The target is a STAS/SEC14 domain-containing protein from Flavobacteriaceae: MIHSVYNEELKILETQFKDDVSMHDIVGYLKSFQEKTSYPRQLRTMVDARDATFSFSYKALKSFNKVKTESLKCYTIVVSAVVINSPATAAISTLYGAIARNKKYKYKVFSTHEAAVSWLEGFEFLDE

The starting binder is a nanobody: EVQLVESGGGLVQAGGSLRLSCVASGIALEDHIMAWYRQPPGNERDWVATILADLTAYADSVKGRFTVSRDNAKNTLYLQMNSLEPEDTATYYCWDFGTRIWGQGTLVTVSS

Co-folded model of the target and the binder:
């Protein structure tokens, strides 16, 4: 299950991945994300995946990168803090980032919600 | 009918080396995200290493000492463990991310 709420106070799109999350679920989410016109085009987002279970092959990850790139077409930049409390899942997320580079998407993995919010609040959309 | 079978565990002195193997059937390892985990006595399973295509990642506690690799022709995943410490004592498991299938494990004991 994937659920998103835009936090107007923090100016952060908050997304939760919970329980079994298939590649099909993620693709549906990215399509709806692509279609959202109300989100800022310079977007801070936090993805909480601590309660999610993923299962997909390396072949599925290769095709996923195309969908991810399409989802970013109407955004200037998306900065994503991903909260993962499993080192194994964090490692896979990091390795995927190495094969799926995108200029419009910057992300970092955190083990706590507080560290993720702090990083997002401190991020400058102009070049660092 | 995915099966993973670990082997190569045993007793080794601190500072020693050991190579673990995980033979897979029902999947082609090349197409999967594979990992090694370990379960120290009385503790939870801890992640050790992951291999995704030609990329690898390691837990901080084993980085520089352990190397994960695979032989696609033999459909076998390896874990080379060097400079072993008593804290490395655990049952080591091979794991396939896509199917969530575990092997039965192989015991590694590191004595001082």
């Amino acid at each position: 299950m994937i659920h998103s709420v835009y936090n107007e106070e923090l100016k952060i799109l908050e997304t939760q991945f919970k329980d079994d999350v298939s590649m099909h679920d993620i693709v549906g989410y990215l399509k709806s994300f692509q279609e959202k016109t109300s989100y800022p085009r310079q977007l801070r987002t936090m993805v909480d995946a601590r309660d999610a279970t993923f299962s997909f092959s390396y072949k599925a990850l290769k095709s996923f990168n195309k969908v991810k790139t399409e989802s970013l077409k109407c955004y200037t930049i998306v900065v994503s803090a991903v909260v993962i409390n499993s080192p194994a899942t964090a490692a896979i997320s990091t390795l995927y980032g190495a094969i799926a580079r995108n200029k419009k998407y910057k992300y970092k993995v955190f083990s706590t919600h507080e560290a993720a919010v702090s990083w997002l609040e401190g991020f400058e959309f102009l070049d660092e | 009918e995915v099966q993973l079978v670990e082997s190569g565990g045993g007793l080794v002195q601190a500072g020693g080396s050991l190579r673990l193997s995980c033979v897979a059937s029902g999947i082609a390892l090349e197409d999967h995200i594979m990992a090694w985990y370990r379960q120290p006595p009385g503790n939870e399973r801890d992640w050790v290493a992951t291999i995704l295509a030609d990329l690898t990642a390691y837990a901080d506690s084993v980085k520089g000492r352990f190397t994960v690799s695979r032989d696609n022709a033999k459909n076998t995943l390896y874990l080379q463990m060097n400079s072993l410490e008593p804290e490395d004592t655990a049952t080591y498991y091979c794991w396939d991310f896509g199917t969530r299938i575990w092997g039965q494990g192989t015991l590694v004991t590191v004595s001082s």

The site pairs a helical, largely hydrophobic surface (Tyr58, Pro87, Ala88, Ala91, Ile92, Leu95, Ile99) with the Thr53–Ser57 loop and nearby Asp20. The binder's CDR1 and CDR2 sit around target Tyr58 and Leu95, framework Tyr37 and Trp47 cover target Ala88, and CDR3 meets the loop. Numbering is sequential along each chain, with no antibody scheme. All structures and binding changes here are computed predictions, not observations.

## Mutant 1: F97L and G98S

F97L with G98S gives a far poorer predicted binder. Binder Phe97 normally rests against target Phe54, Phe56 and Ile92, while Gly98 grazes the loop. Leucine may underfill that aromatic patch, or serine may constrain the backbone, but the mutant has no reliable placement to tell us.

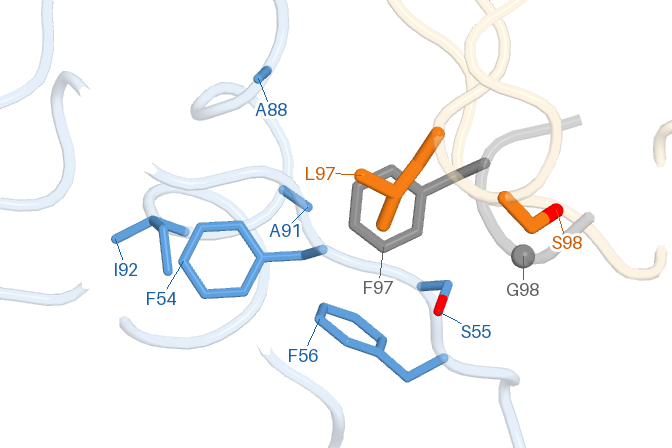
F97L and G98S near target Phe54, Phe56 and Ile92, with old side chains gray, new ones orange and target residues blue. Only one of the repeated predictions is pictured each time, with dashes for its possible hydrogen bonds; the description keeps to bonds found in a majority of the models.

## Mutant 2: H32Y and R100L

With H32Y and R100L, predicted affinity decreases. Binder His32 only brushes target Tyr58, whereas Arg100 forms a salt bridge with target Asp20 and hydrogen-bonds to Ser55. Leucine can do neither, a plausible cost, although the new geometry is uncertain and tyrosine may contribute.

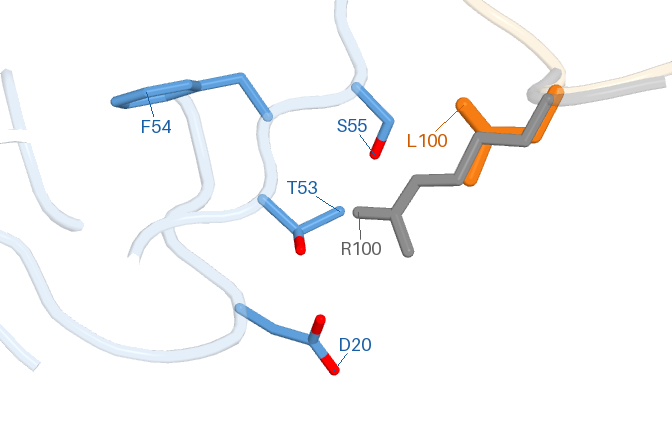
R100L beside target Asp20, Thr53 and Ser55.

## Mutant 3: A53Y and L55V

A53Y plus L55V decreases predicted affinity sharply, leaving no dependable pose. Tyrosine may be too large where binder Ala53 meets target Tyr58, and valine too short to follow leucine onto target Leu95 and Ile99.

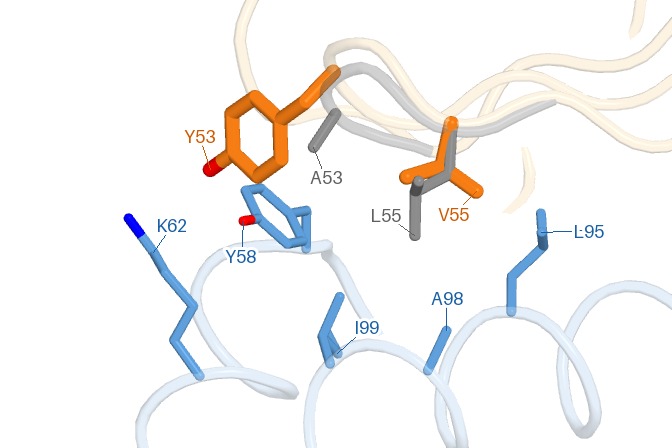
A53Y and L55V overlaid on the earlier pose, near target Tyr58, Leu95 and Ile99.

## Mutant 4: G98R

G98R alone makes a poorer predicted binder. A long, charged side chain replaces a glycine that scarcely meets target Ser55 and Phe56. The modelled complex is too uncertain for contacts to explain the loss.

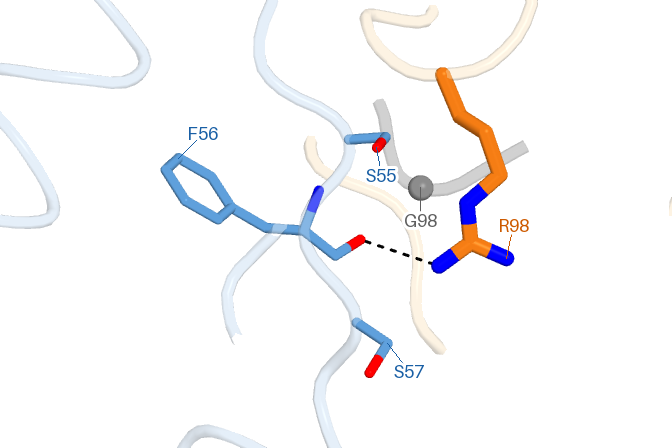
G98R beside target Ser55, Phe56 and Ser57.

## Mutant 5: T56I and F97A

Combining T56I and F97A greatly decreases predicted affinity. Binder Thr56 is peripheral, just reaching target Leu95, so suspicion falls on removing the ring from target Phe54, Phe56 and Ile92. With paired mutations and no clear pose, that remains an inference.

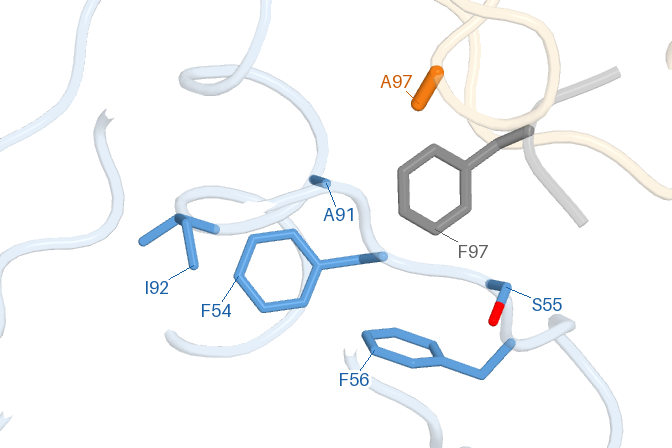
F97A facing target Phe54, Phe56 and Ile92.

## Mutant 6: D31E and L55F

The D31E, L55F mutant is a poorer predicted binder, of uncertain orientation. Binder Asp31 bonds to target Tyr58 backbone to backbone, which glutamate could also do. Phenylalanine may fit less well than leucine against target Leu95 and Ile99.

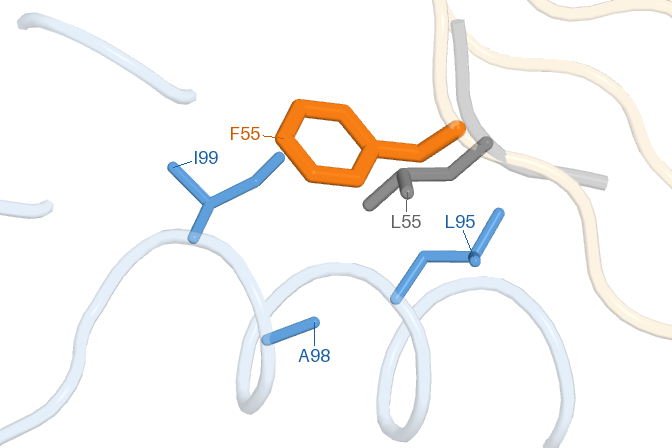
L55F near target Leu95, Ala98 and Ile99.

## Mutant 7: D31F and L55F

Pairing D31F with L55F yields a far poorer predicted binder, again without a trustworthy pose. Only binder position 31 differs from the previous mutant, suggesting that an acidic side chain suits it better than an aromatic one, even though its bond to target Tyr58 uses the backbone.

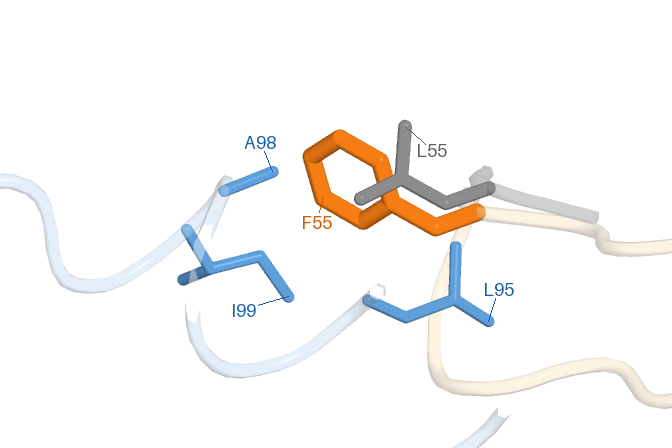
L55F in this mutant, with target Leu95, Ala98 and Ile99.

## Mutant 8: A53M and F97Y

A53M and F97Y leave predicted affinity essentially unchanged, so the start remains the working design. Binder Met53 still contacts target Tyr58, though binder Ile33 no longer does. The new tyrosine keeps target Ile92 but loses Phe54 and Phe56, so those aromatic contacts may be dispensable or compensated for.

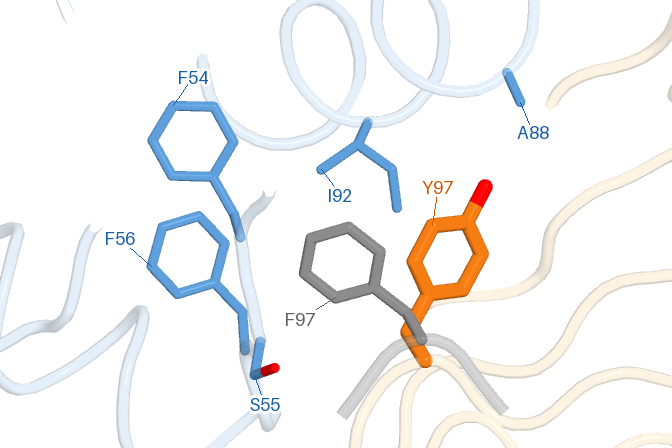
F97Y near target Phe54, Phe56 and Ile92.

## Mutant 9: L52M and G98R

With L52M and G98R, predicted affinity increases, and both enter the working design. Binder Met52 keeps leucine's contacts with target Tyr58 and Leu95, while Arg98 lies against target Phe56 and Ser57. Since G98R alone is unfavorable, flexible methionine may let the arginine settle, or may supply the gain itself.

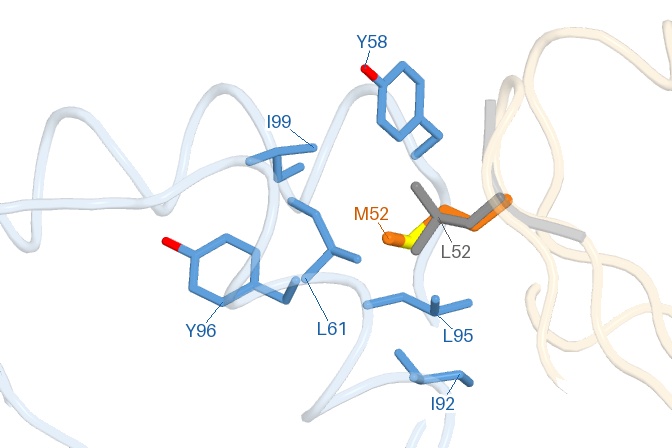
L52M among target Tyr58, Leu61, Ile92 and Leu95.

## Mutant 10: A53G and F97Q

Adding A53G and F97Q makes a better predicted binder, and both are carried forward. Binder Gly53 largely withdraws from target Tyr58. Phe97, by now resting on target Ala88 and Ile92, becomes a glutamine that keeps Ile92 and hydrogen-bonds to the target's Phe54 backbone, while binder Arg100 loses its bond there. Either the new bond or the extra room in CDR2 could help.

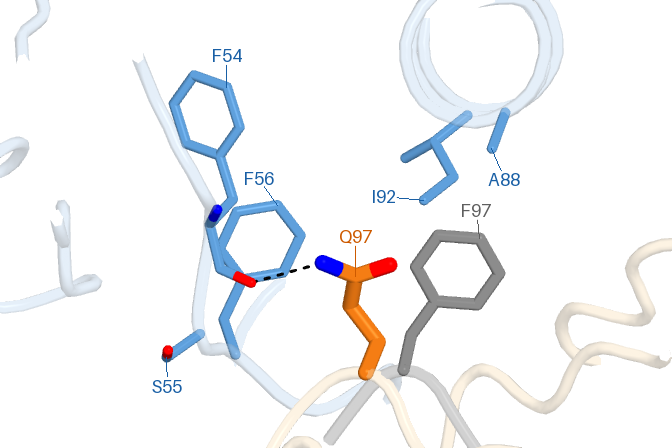
F97Q beside target Phe54, Ala88 and Ile92.

## Mutant 11: D31Q and Q97W

D31Q with Q97W decreases predicted affinity steeply. Binder Gln31 preserves aspartate's backbone bonds to target Tyr58 and Lys59. Tryptophan, however, sits on target Ala88, Thr89 and Ile92, giving up the Phe54 bond. Binder Arg98 also loses its backbone bond to target Phe56, and binder Arg100 its salt bridge, suggesting that the bulky ring pries CDR3 off the loop.

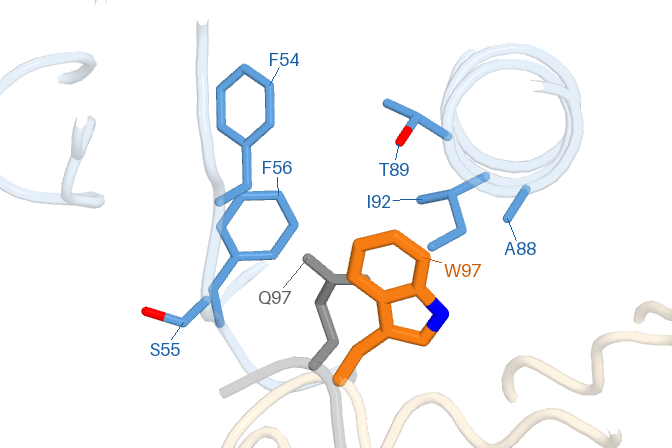
Q97W near target Phe54, Ala88, Thr89 and Ile92.

## Mutant 12: I33L and L55Q

I33L and L55Q produce a much poorer predicted binder that cannot be placed reliably. In the working design, Ile33 spans target Phe56, Ser57, Tyr58 and Ile92, so its branching may matter. Glutamine meanwhile would bring a polar amide to hydrophobic target Leu95.

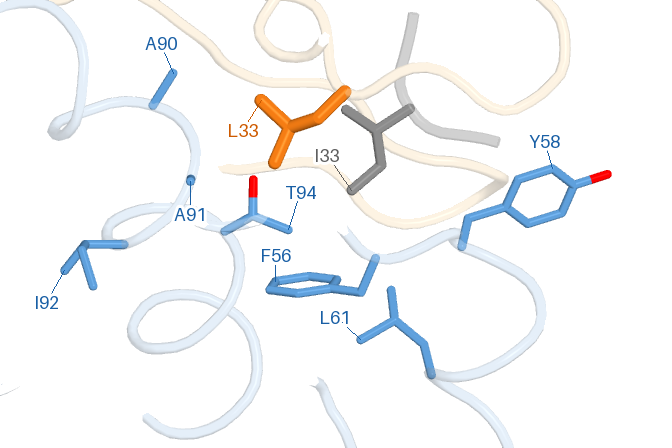
I33L among target Phe56, Tyr58 and Ile92.

## Mutant 13: I33V and R100N

For I33V with R100N, predicted affinity decreases markedly and the binding mode is unresolved. Valine trims a carbon from the side chain bridging target Phe56 and Ile92, and short, neutral asparagine cannot form arginine's salt bridge to target Asp20. Either could be costly.

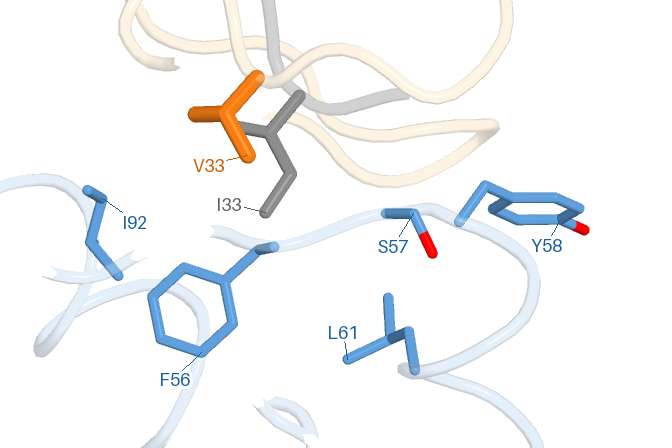
I33V near target Phe56, Ser57, Tyr58 and Ile92.

## Mutant 14: D31T and R100D

D31T plus R100D is a far poorer predicted binder, with no convincing pose. Binder Asp100 would likely repel target Asp20, arginine's former partner. Threonine also removes a negative charge beside target Lys59, so both mutations may spoil charge complementarity.

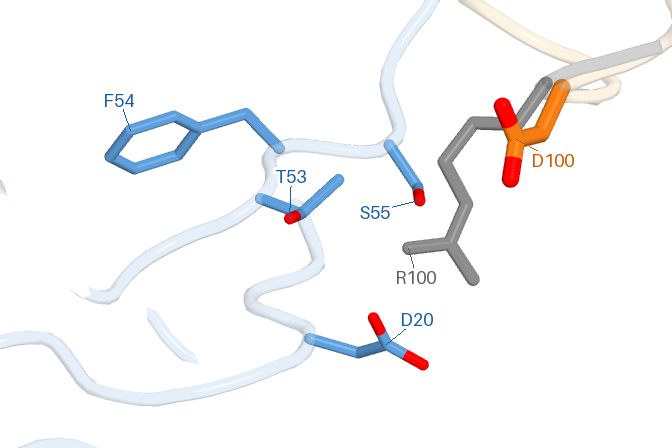
R100D overlaid on the earlier pose, beside target Asp20 and Thr53.

## Mutant 15: L55W

L55W by itself causes a large decrease in predicted affinity. Binder Leu55 leans on target Leu95, and tryptophan's contacts cannot be assigned. Both are hydrophobic, so size or shape is the likely problem, consistent with the mutants carrying L55F.

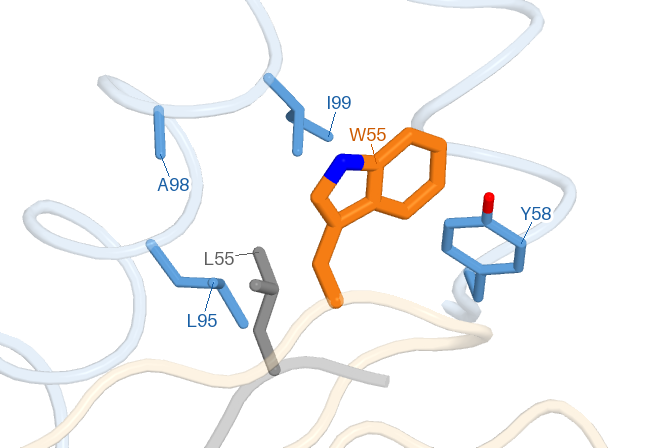
L55W near target Tyr58, Leu95 and Ile99.

## Mutant 16: H32E

H32E increases predicted affinity and joins the working design. Histidine skims target Tyr58, and glutamate only skims Ser57 and Tyr58, while binder Arg98 loses its backbone bond to target Phe56. These contacts do not explain the gain, though longer-range attraction to target Lys59 is conceivable.

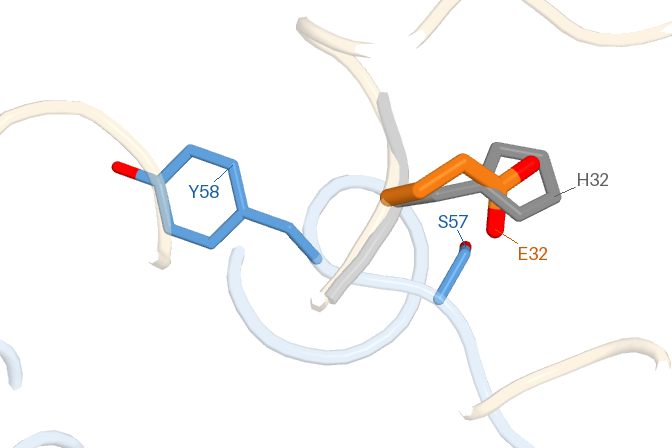
H32E beside target Ser57 and Tyr58.

## Mutant 17: Q97F

The reversion Q97F is about as good a predicted binder, and the working design keeps glutamine. Phenylalanine trades the backbone hydrogen bond for packing along target Phe54, Ser55 and Phe56, retaining Ile92. This even exchange cautions against crediting the earlier A53G and F97Q gain to glutamine alone.

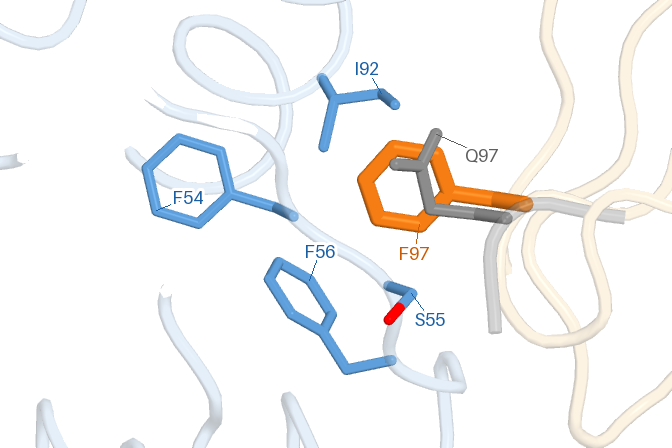
Q97F against target Phe54, Ser55, Phe56 and Ile92.

## Mutant 18: G53M and A57P

G53M together with A57P strongly decreases predicted affinity and leaves the pose in doubt. Binder Gly53 hardly meets target Tyr58, while Ala57 contacts target Leu95. Methionine at binder position 53 is tolerated in mutant 8, so proline distorting the backbone seems the likelier cause, though the backgrounds differ.

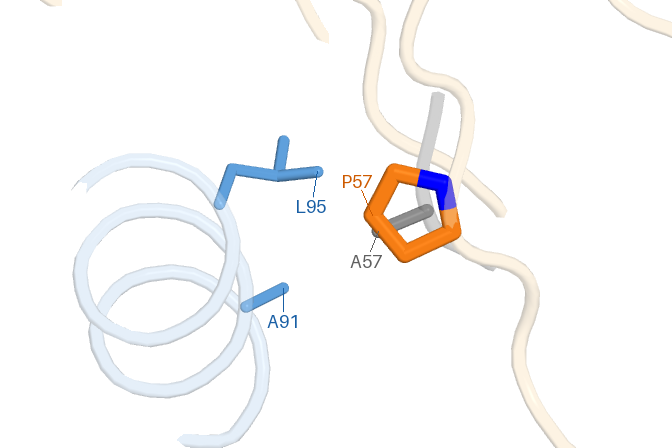
A57P near target Ala91 and Leu95.

## What the target wants

The best design carries H32E, L52M, A53G, F97Q and G98R, and is a far better predicted binder than the start, with a confidently modelled interface: EVQLVESGGGLVQAGGSLRLSCVASGIALEDEIMAWYRQPPGNERDWVATIMGDLTAYADSVKGRFTVSRDNAKNTLYLQMNSLEPEDTATYYCWDQRTRIWGQGTLVTVSS

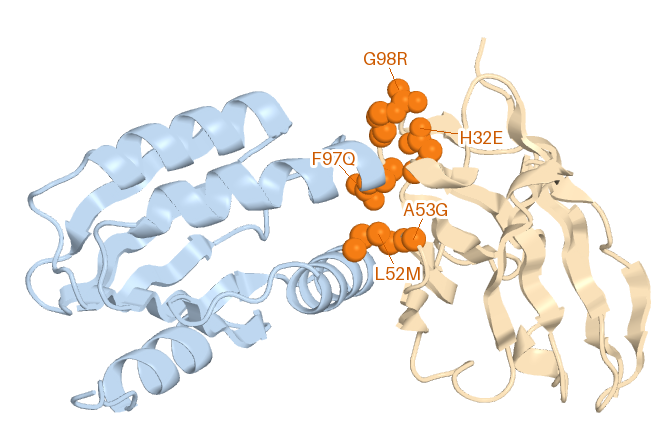
The final complex, with the target pale blue, the binder pale orange and side chains that differ from the start as orange spheres.

On the helical surface, the predictions favor closely fitted hydrophobic side chains. Binder Ile33 bridges target Phe56, Tyr58 and Ile92; binder Met52 meets target Tyr58, Leu61 and Leu95; and binder Leu55 and Ala57 also cover that Leu95. Framework Trp47, never varied, rests on target Pro87, Ala88 and Ala91.

Along the loop, they favor binder Arg100 paired with target Asp20, glutamine or phenylalanine at binder position 97, and Arg98 when Met52 accompanies it. In CDR1, they favor Asp31, whose backbone bonds to target Tyr58 and Lys59, followed by a second acid, Glu32.

They disfavor tryptophan at binder position 55 most directly. Paired mutations also argue against other replacements of Leu55, reshaping Ile33, removing the charge of Arg100, or placing phenylalanine at 31, proline at 57, or leucine, alanine or tryptophan at 97.